The target was Protein DOWNSTREAM OF FLC from Arabidopsis thaliana. The site considered here consisted mostly of loops, together with a short helical stretch near the end of the chain, and the binder was a 65-residue minibinder.

Target sequence: VGTPFHIEGSVYCDTCRFGFETIATQYIRGARVRIVCKDRVTLKSELVGVAVTGPDGKYKVAVRGDRQDQQCLAELVHSPLSRCQEADPGRSTATVILTRSNGAASTRHYANAMGFFRDEPLRGCAALRKRYLADGDNRAI

Starting binder sequence: DSFKSKEELKEFIAEYYPEVFKFPENEAMMVYNEIINSRMSKKVAVEPIEHLIEFKEMIEEDAKQ

Computed backbone of the complex, before any changes:
């Protein structure tokens, strides 16, 4: 009965296979995500929502019901990019908390970004790796 | 000669690198935050902007296959 929860998140292609977002990240339009909640007592899983990412790689899905007694996850289902369909096991799920625990809580919830690996790293990834792993000494101050 | 705000940075980008605005804002935002948080000078900030453009052009080219 109350206002549904709105879960927002993003799906990206890890074009360098780094395991995190970089400036080389390609956000994926048309990726499919599902929201699954697991009852803490019975351990039964329930599919509570599905989403497809928009042009910016973001999705938004409404889920009804306070689920304080459940563990809920966003999960990758499918990438339409033929070169980028290998789910990154470290980024293939994201925890979502669907409860109104403090009475004034927002119904909007942001899930961590999830990613697929590109099958081959882009040509410039080695140089970009130095940028994200080298800190301080290469920046103007 | 550093940027004082994201608004100033976006004005610089609009003048010299308007193609950045063809990308979804969340993809560009990582570069904006890097430049502002690192207090990069305008000269230094050119490099991450150009890298963003170069990589996005490469990704677009790959996507046409």
């Amino acid at each position: 009965v109350g206002t549904p929860f709105h879960i927002e998140g993003s799906v990206y292609c890890d074009t360098c296979r780094f395991g995190f977002e970089t400036i080389a990240t390609q956000y994926i339009r048309g990726a499919r995500v599902r929201i699954v909640c697991k009852d803490r007592v019975t351990l039964k899983s329930e599919l509570v929502g599905v989403a497809v990412t928009g042009p910016d790689g973001k999705y938004k899905v409404a889920v009804r019901g306070d689920r304080q007694d459940q563990q809920c996850l966003a999960e990758l289902v499918h990438s339409p990019l033929s070169r980028c369909q290998e789910a990154d096991p470290g980024r293939s799920t994201a925890t979502v908390i669907l409860t109104r625990s403090n009475g004034a809580a927002s119904t909007r919830h942001y899930a961590n970004a999830m990613g697929f690996f590109r099958d081959e790293p882009l040509r410039g990834c080695a140089a970009l790796r130095k940028r994200y792993l080298a800190d301080g000494d290469n920046r103007a101050i | 000669d550093s940027f004082k705000s994201k608004e100033e940075l976006k004005e610089f980008i609009a003048e010299y690198y308007p193609e950045v605005f063809k990308f979804p804002e969340n993809e560009a935002m990582m570069v904006y935050n890097e430049i502002i948080n690192s207090r990069m000078s305008k000269k230094v900030a050119v490099e991450p902007i150009e890298h963003l453009i170069e990589f996005k052009e490469m990704i677009e080219e790959d996507a046409k296959q």

All structures and outcomes below came from computation, not from experiment. Each variant was made from the best design up to that point, called the baseline, and was compared with it. The starting design served as the first baseline and could not be placed on the target with confidence.

## Variant 1: S38L+Q65E

S38L+Q65E ranked worse than the starting design. Leucine replaced the small, polar Ser38 in the binder's helix 3, and glutamate added a negative charge at its last residue. Neither design had a reliable position on the target, so contacts could not explain the decline. Both mutations were dropped.

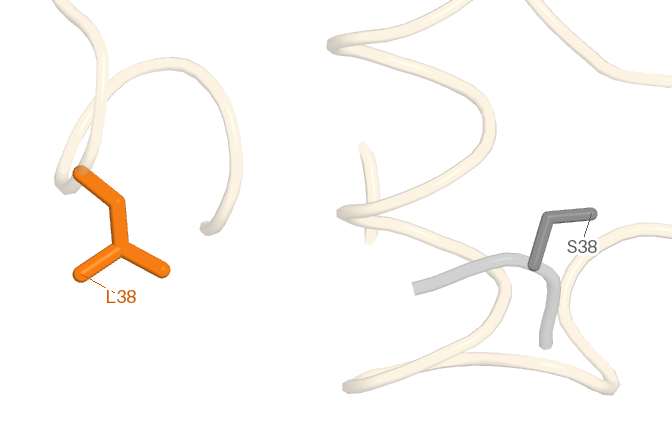
S38L is shown with the old binder laid onto the new pose, the old side chain gray and the new one orange; target residues, blue in these close-ups, are too distant to appear here. Dashes in these pictures mark polar contacts in a single prediction; the text goes by what most predictions agree on, which may be fewer bonds.

## Variant 2: E27I+L52T

E27I+L52T was computed to be unfavorable. It exchanged the acidic Glu27 in the binder's helix 3 for a hydrophobic residue, and Leu52 in helix 4 for a smaller, polar one. Isoleucine and threonine both branch close to the backbone, which generally suits helices less well, but with the pose still uncertain this was only a possible cause. The starting design remained the baseline.

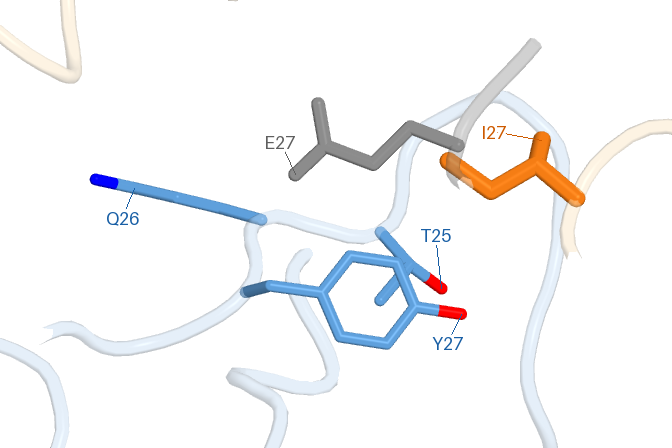
E27I is shown beside target Thr25, Gln26 and Tyr27.

## Variant 3: M30L+E54L

M30L+E54L ranked slightly better and became the baseline. Unlike its parent, this design had a pose clear enough to interpret. Binder Leu30, in helix 3, rested against target Thr25 and Tyr27, whose methyl group and aromatic ring offered suitable surfaces for a nonpolar side chain. Binder Leu54, in helix 4, made no consistent contact with the target. Since the mutations arrived together, the small gain could not be assigned to either.

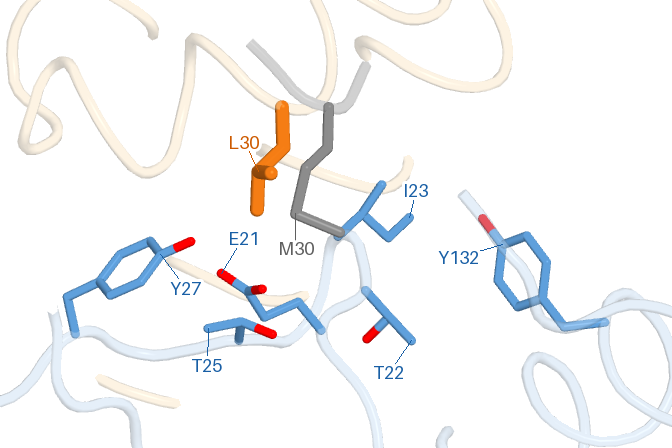
M30L is shown among target Glu21, Thr22, Ile23, Thr25, Tyr27 and Tyr132.

## Variant 4: L30Y

L30Y left the ranking essentially unchanged. The binder's new tyrosine gave up the leucine's contacts with target Thr25 and Tyr27, and instead lay against target Glu21 and hydrogen-bonded to it. Elsewhere, binder Pro24, Asn26 and Met58 gained contacts with target Asp56, Lys58 and Gly124, respectively. The gains and losses appeared to balance, and Leu30 was retained.

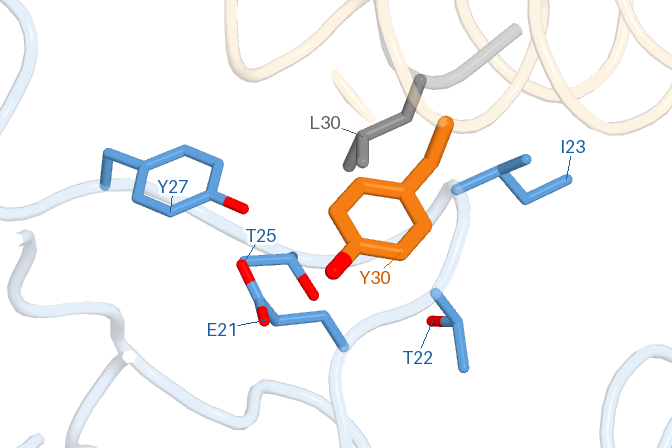
L30Y is shown with target Glu21, Thr22, Ile23, Thr25 and Tyr27.

## Variant 5: H51D+I59L

H51D+I59L was predicted to diminish binding. In the baseline's helix 4, His51 had touched target Ile23, while Ile59 had fitted against target Gln26 and Leu122. After the mutations, the binder could no longer be placed reliably. A carboxylate may have been poorly suited to the nonpolar target Ile23, or leucine may have had the less suitable shape at binder position 59. Neither mutation was kept.

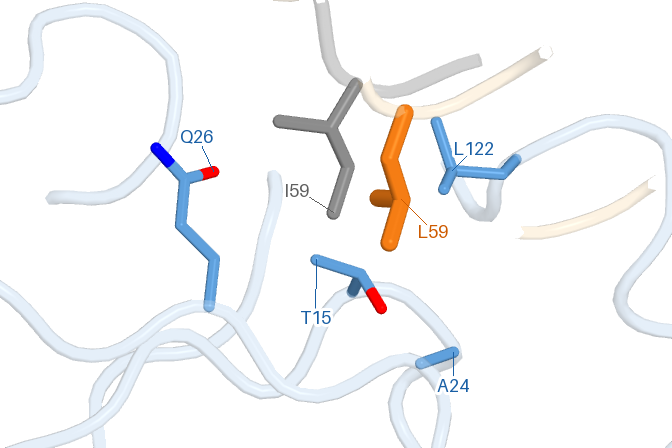
I59L is shown near target Thr15, Ala24, Gln26 and Leu122.

## Variant 6: E27F+M58E

E27F+M58E ranked about level with the baseline. Binder Glu27 had lain along target Gln26 and Tyr27 and hydrogen-bonded to the latter's backbone. In a shifted pose, the phenylalanine met a hydrophobic group of target residues: Ile23, Leu128 and Tyr132. In helix 4, binder Glu58 kept the methionine's contact with target Arg123, added Leu122, and hydrogen-bonded to the backbone of Arg123 and Gly124.

Binder helix 3 also gained contacts with target Arg131 and Tyr132, but its Asn26 lost hold of target Tyr27 and Asp56. One arrangement seemed to have been traded for a comparable one, and the baseline stood.

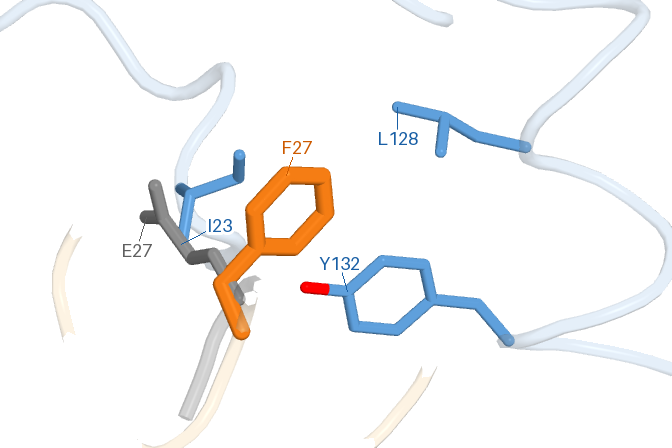
E27F is shown with target Ile23, Leu128 and Tyr132, the old binder laid onto the new pose.

## Variant 7: E27Y+E47D

E27Y+E47D was predicted to destabilize the complex. It removed the binder glutamate that had bonded to the backbone of target Tyr27, and shortened Glu47 in helix 4, which had only grazed target Arg131. No dependable pose remained to explain the result. Phenylalanine had been tolerated at binder position 27 alongside a different mutation, so an aromatic ring alone was not a sufficient explanation. The pair was discarded.

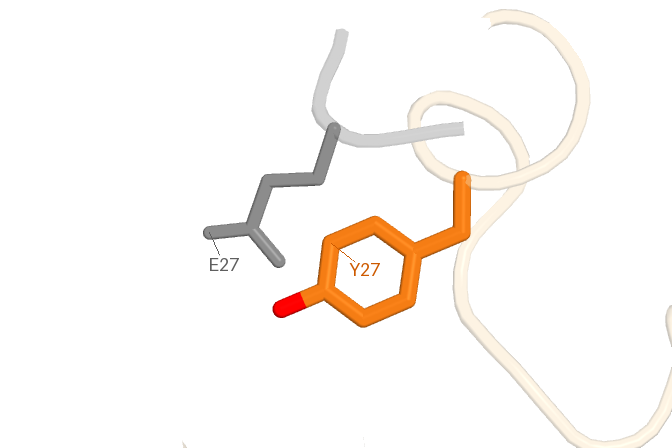
E27Y is shown with the old binder laid onto the new pose and no target residue near enough to draw.

## Variant 8: V44E+M58Q

V44E+M58Q ranked far better, and both mutations were carried forward. Where binder Met58 had touched only target Arg123, glutamine also reached Leu122 and hydrogen-bonded to the Arg123 backbone. An amide suits the exposed peptide groups of a loop in a way that methionine does not. Target Ile23 meanwhile gained contact with binder Glu34 and largely lost it with His51.

Binder position 44, in helix 4, had no lasting target contact before or after. Glutamate there might still have helped through charge or helix stability, so the new hydrogen bond could not take sole credit.

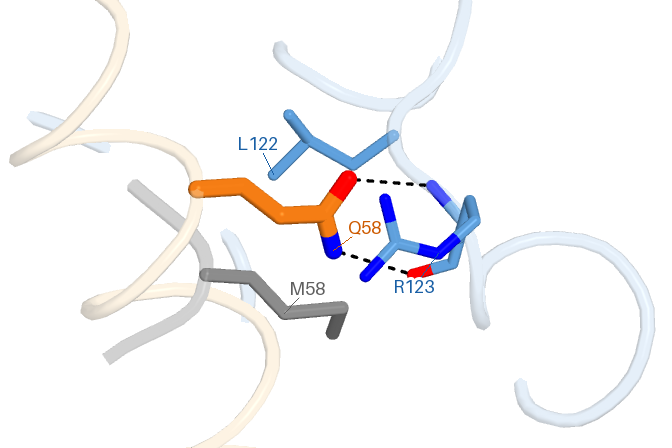
M58Q is shown beside target Leu122 and Arg123.

## Variant 9: L54F+D62E

With L54F+D62E, the design ranked worse. Both helix 4 positions kept their partners: binder Phe54 lay against target Arg123, as Leu54 did in this baseline, and binder Glu62 preserved the aspartate's salt bridges to target Arg83 and Arg118. In helix 3, however, Leu30 moved from target Thr25 to Ile23, and binder Glu34 lost its contact with that isoleucine. The larger side chains may have nudged the binder out of its earlier fit. Neither was adopted.

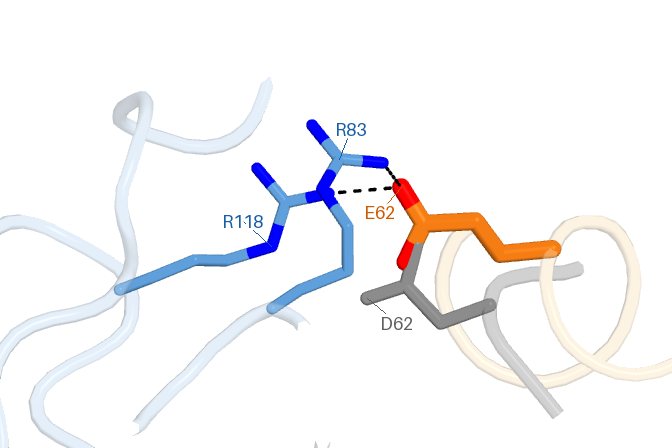
D62E is shown with target Arg83 and Arg118.

## Variant 10: F55L+D62Q

F55L+D62Q was computed to be strongly unfavorable. In helix 4, binder Phe55 had nestled among target Ala24, Leu122, Gly124 and Leu128, while binder Asp62 had paired with target Arg83 and Arg118. Leucine offered less surface to this nonpolar patch, and glutamine offered no negative charge to the arginines. The pose became uncertain, plausibly through either loss or both, and the baseline was kept.

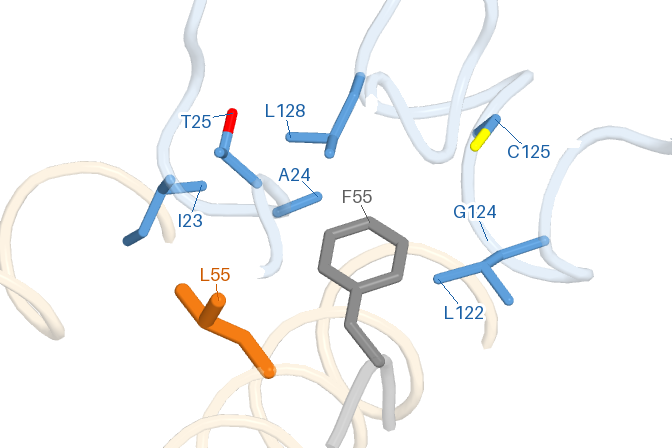
F55L is shown among target Ile23, Ala24, Thr25, Leu122, Gly124, Cys125 and Leu128.

## Variant 11: N26L+L54D

N26L+L54D was predicted to diminish binding sharply. Binder Asn26, in helix 3, had touched target Tyr27 and hydrogen-bonded to the backbone of target Asp56. Leucine kept the ring contact and reached target Lys58, but its side chain could not form that bond. Binder Asp54 only brushed target Arg123, despite their opposite charges.

Among other shifts, binder Leu30 reached target Thr22, and binder His51 replaced Glu34 against target Ile23. The lost bond and the reduced packing at position 54 were both plausible costs, and the variant was set aside.

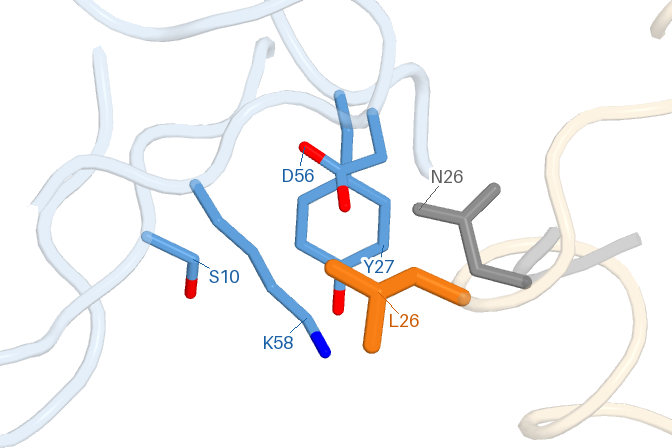
N26L is shown near target Ser10, Tyr27, Asp56 and Lys58.

## Variant 12: K56M+D62E

K56M+D62E ranked far worse and was not kept. Binder Lys56, in helix 4, had donated a hydrogen bond to the backbone of target Thr25, whereas methionine found no stable partner. Binder Glu62 again maintained the salt bridges to target Arg83 and Arg118. Binder Glu34 left target Ile23 and Arg131 for Tyr132, binder Glu47 took over the bridge to Arg131, and binder Leu30 lost target Thr25.

The decline exceeded that of the other D62E variant, which suggested a role for the lysine's bond without isolating it.

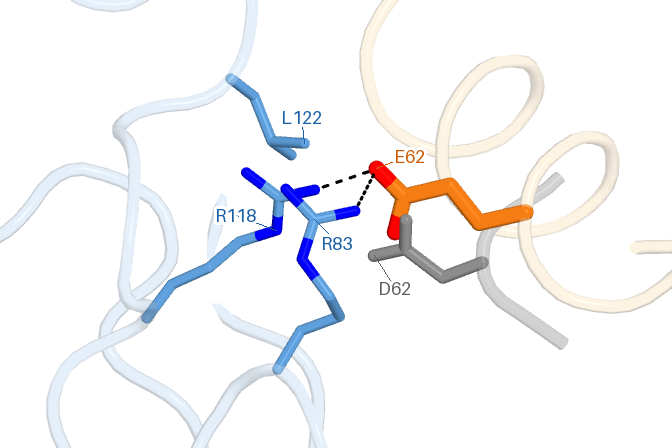
D62E is shown beside target Arg83, Arg118 and Leu122.

## Variant 13: N26H

N26H was computed to be roughly neutral. The binder's histidine lay against target Tyr27 and Asp56 without the asparagine's backbone hydrogen bond. Neighboring helix 3 contacts rearranged, and binder Glu34 gained a salt bridge to target Arg139. The bond at position 26 therefore seemed replaceable, making its loss an incomplete explanation for variant 11. Asn26 stayed in the baseline.

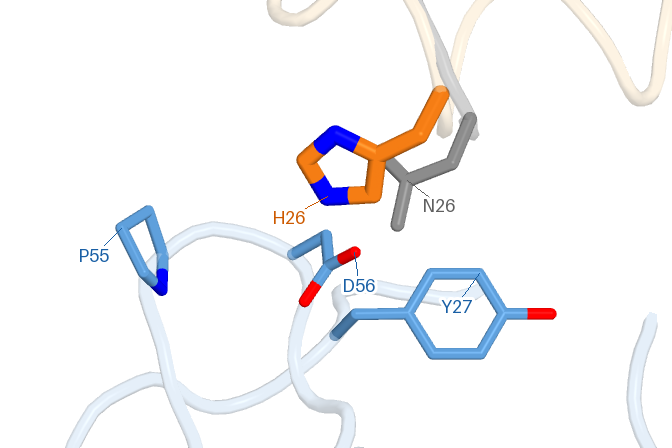
N26H is shown with target Tyr27, Pro55 and Asp56.

## Variant 14: P48M+L52F

P48M+L52F was predicted to boost binding greatly and became the baseline. Binder Pro48, in helix 4, had scarcely reached target Ile23 and Arg131, whereas methionine settled against both. Its flexible, nonpolar chain suited an isoleucine and the hydrocarbon stem of an arginine, and removing proline may also have steadied the helix.

Binder Phe52, like the leucine before it, only skimmed target Ile23. The contacts thus pointed toward position 48, though neither mutation was tested alone. The gain came despite the loss of the salt bridge between binder Glu34 and target Arg131.

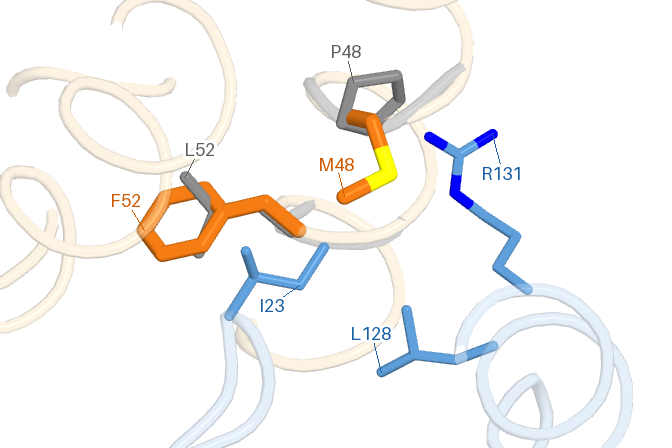
P48M+L52F is shown with target Ile23, Leu128 and Arg131.

## Variant 15: H51L

H51L was predicted to stabilize the complex slightly and was carried forward. Binder His51 had made only glancing contact with target Ile23 and Ala127, while leucine sat against target Gly124 and Ala127. These small residues offered no polar side chains, so a nonpolar neighbor probably suited them better. That reading also fitted the poorer ranking of the pair containing H51D.

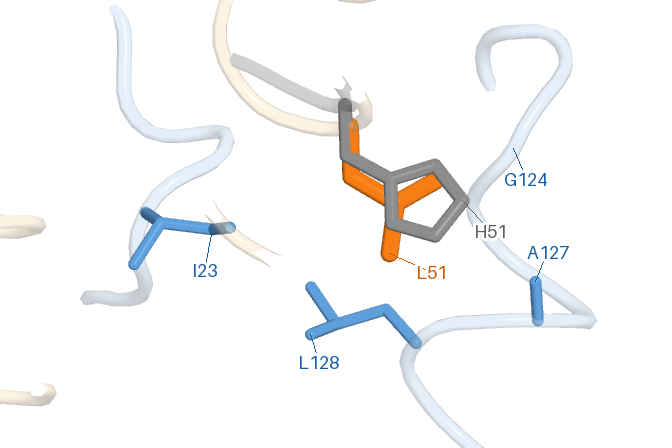
H51L is shown near target Ile23, Gly124, Ala127 and Leu128.

## Variant 16: L30M+Q58G

L30M+Q58G made no appreciable difference to the ranking and was not adopted. Binder position 30 exchanged target Thr25 and Tyr27 for Glu21 and Thr22. Binder Gly58 lost the glutamine's packing and hydrogen bond at target Arg123 and hardly reached Leu122. Binder Met48 also lost target Leu128, while binder Glu47 gained a salt bridge to target Arg131. New contacts may have compensated, or Gln58 may have mattered less than its contacts implied.

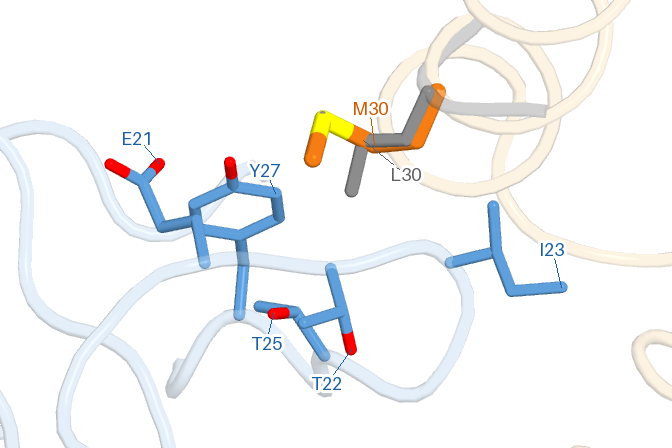
L30M is shown among target Glu21, Thr22, Ile23, Thr25 and Tyr27.

## The resulting design and the target's preferences

The best design overall was variant 15, which carried M30L+V44E+P48M+H51L+L52F+M58Q. It ranked far better than the start and had a confidently predicted interface.

Final binder sequence: DSFKSKEELKEFIAEYYPEVFKFPENEAMLVYNEIINSRMSKKEAVEMIELFILFKEQIEEDAKQ

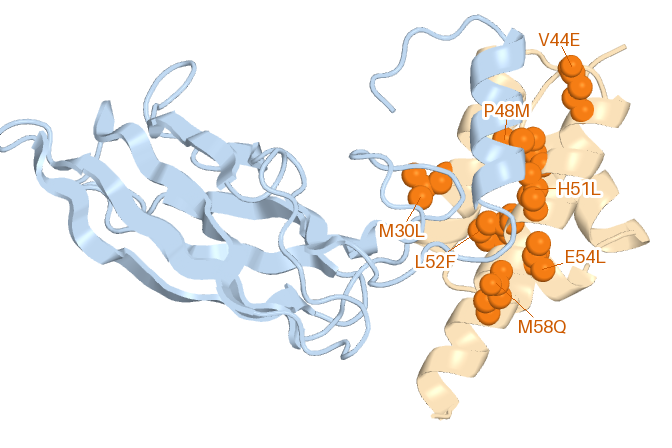
The whole final complex is shown with the target pale blue, the binder pale orange and the side chains that differ from the start as orange spheres.

The predictions favored a nonpolar face on binder helix 4. Its Phe55 lay between the target loop at Ile23 and Ala24 and the stretch from Leu122 to Leu128, supported by binder Met48, Leu51, Leu54 and Ile59. From helix 3, Leu30 covered target Thr25 and Tyr27, Val31 met target Ile23, and Glu34 hydrogen-bonded to target Tyr132.

Around that face, the favored design used polar side chains. Binder Asp62 paired with target Arg83 and Arg118, while binder Asn26, Glu27, Lys56 and Gln58 bonded to the target's loop backbone. There was some latitude, since histidine at position 26 and tyrosine at 30 were each tolerated alone, and glycine at 58 was tolerated in a pair.

The predictions argued against aspartate at binder position 51 or 54, shrinking Phe55, removing the amine of Lys56, and lengthening or neutralizing Asp62, although each of these cautions came from paired mutations. Overall, they favored close nonpolar packing in the middle of the site, hydrogen bonds to the surrounding loops, and a short acidic side chain facing target Arg83 and Arg118.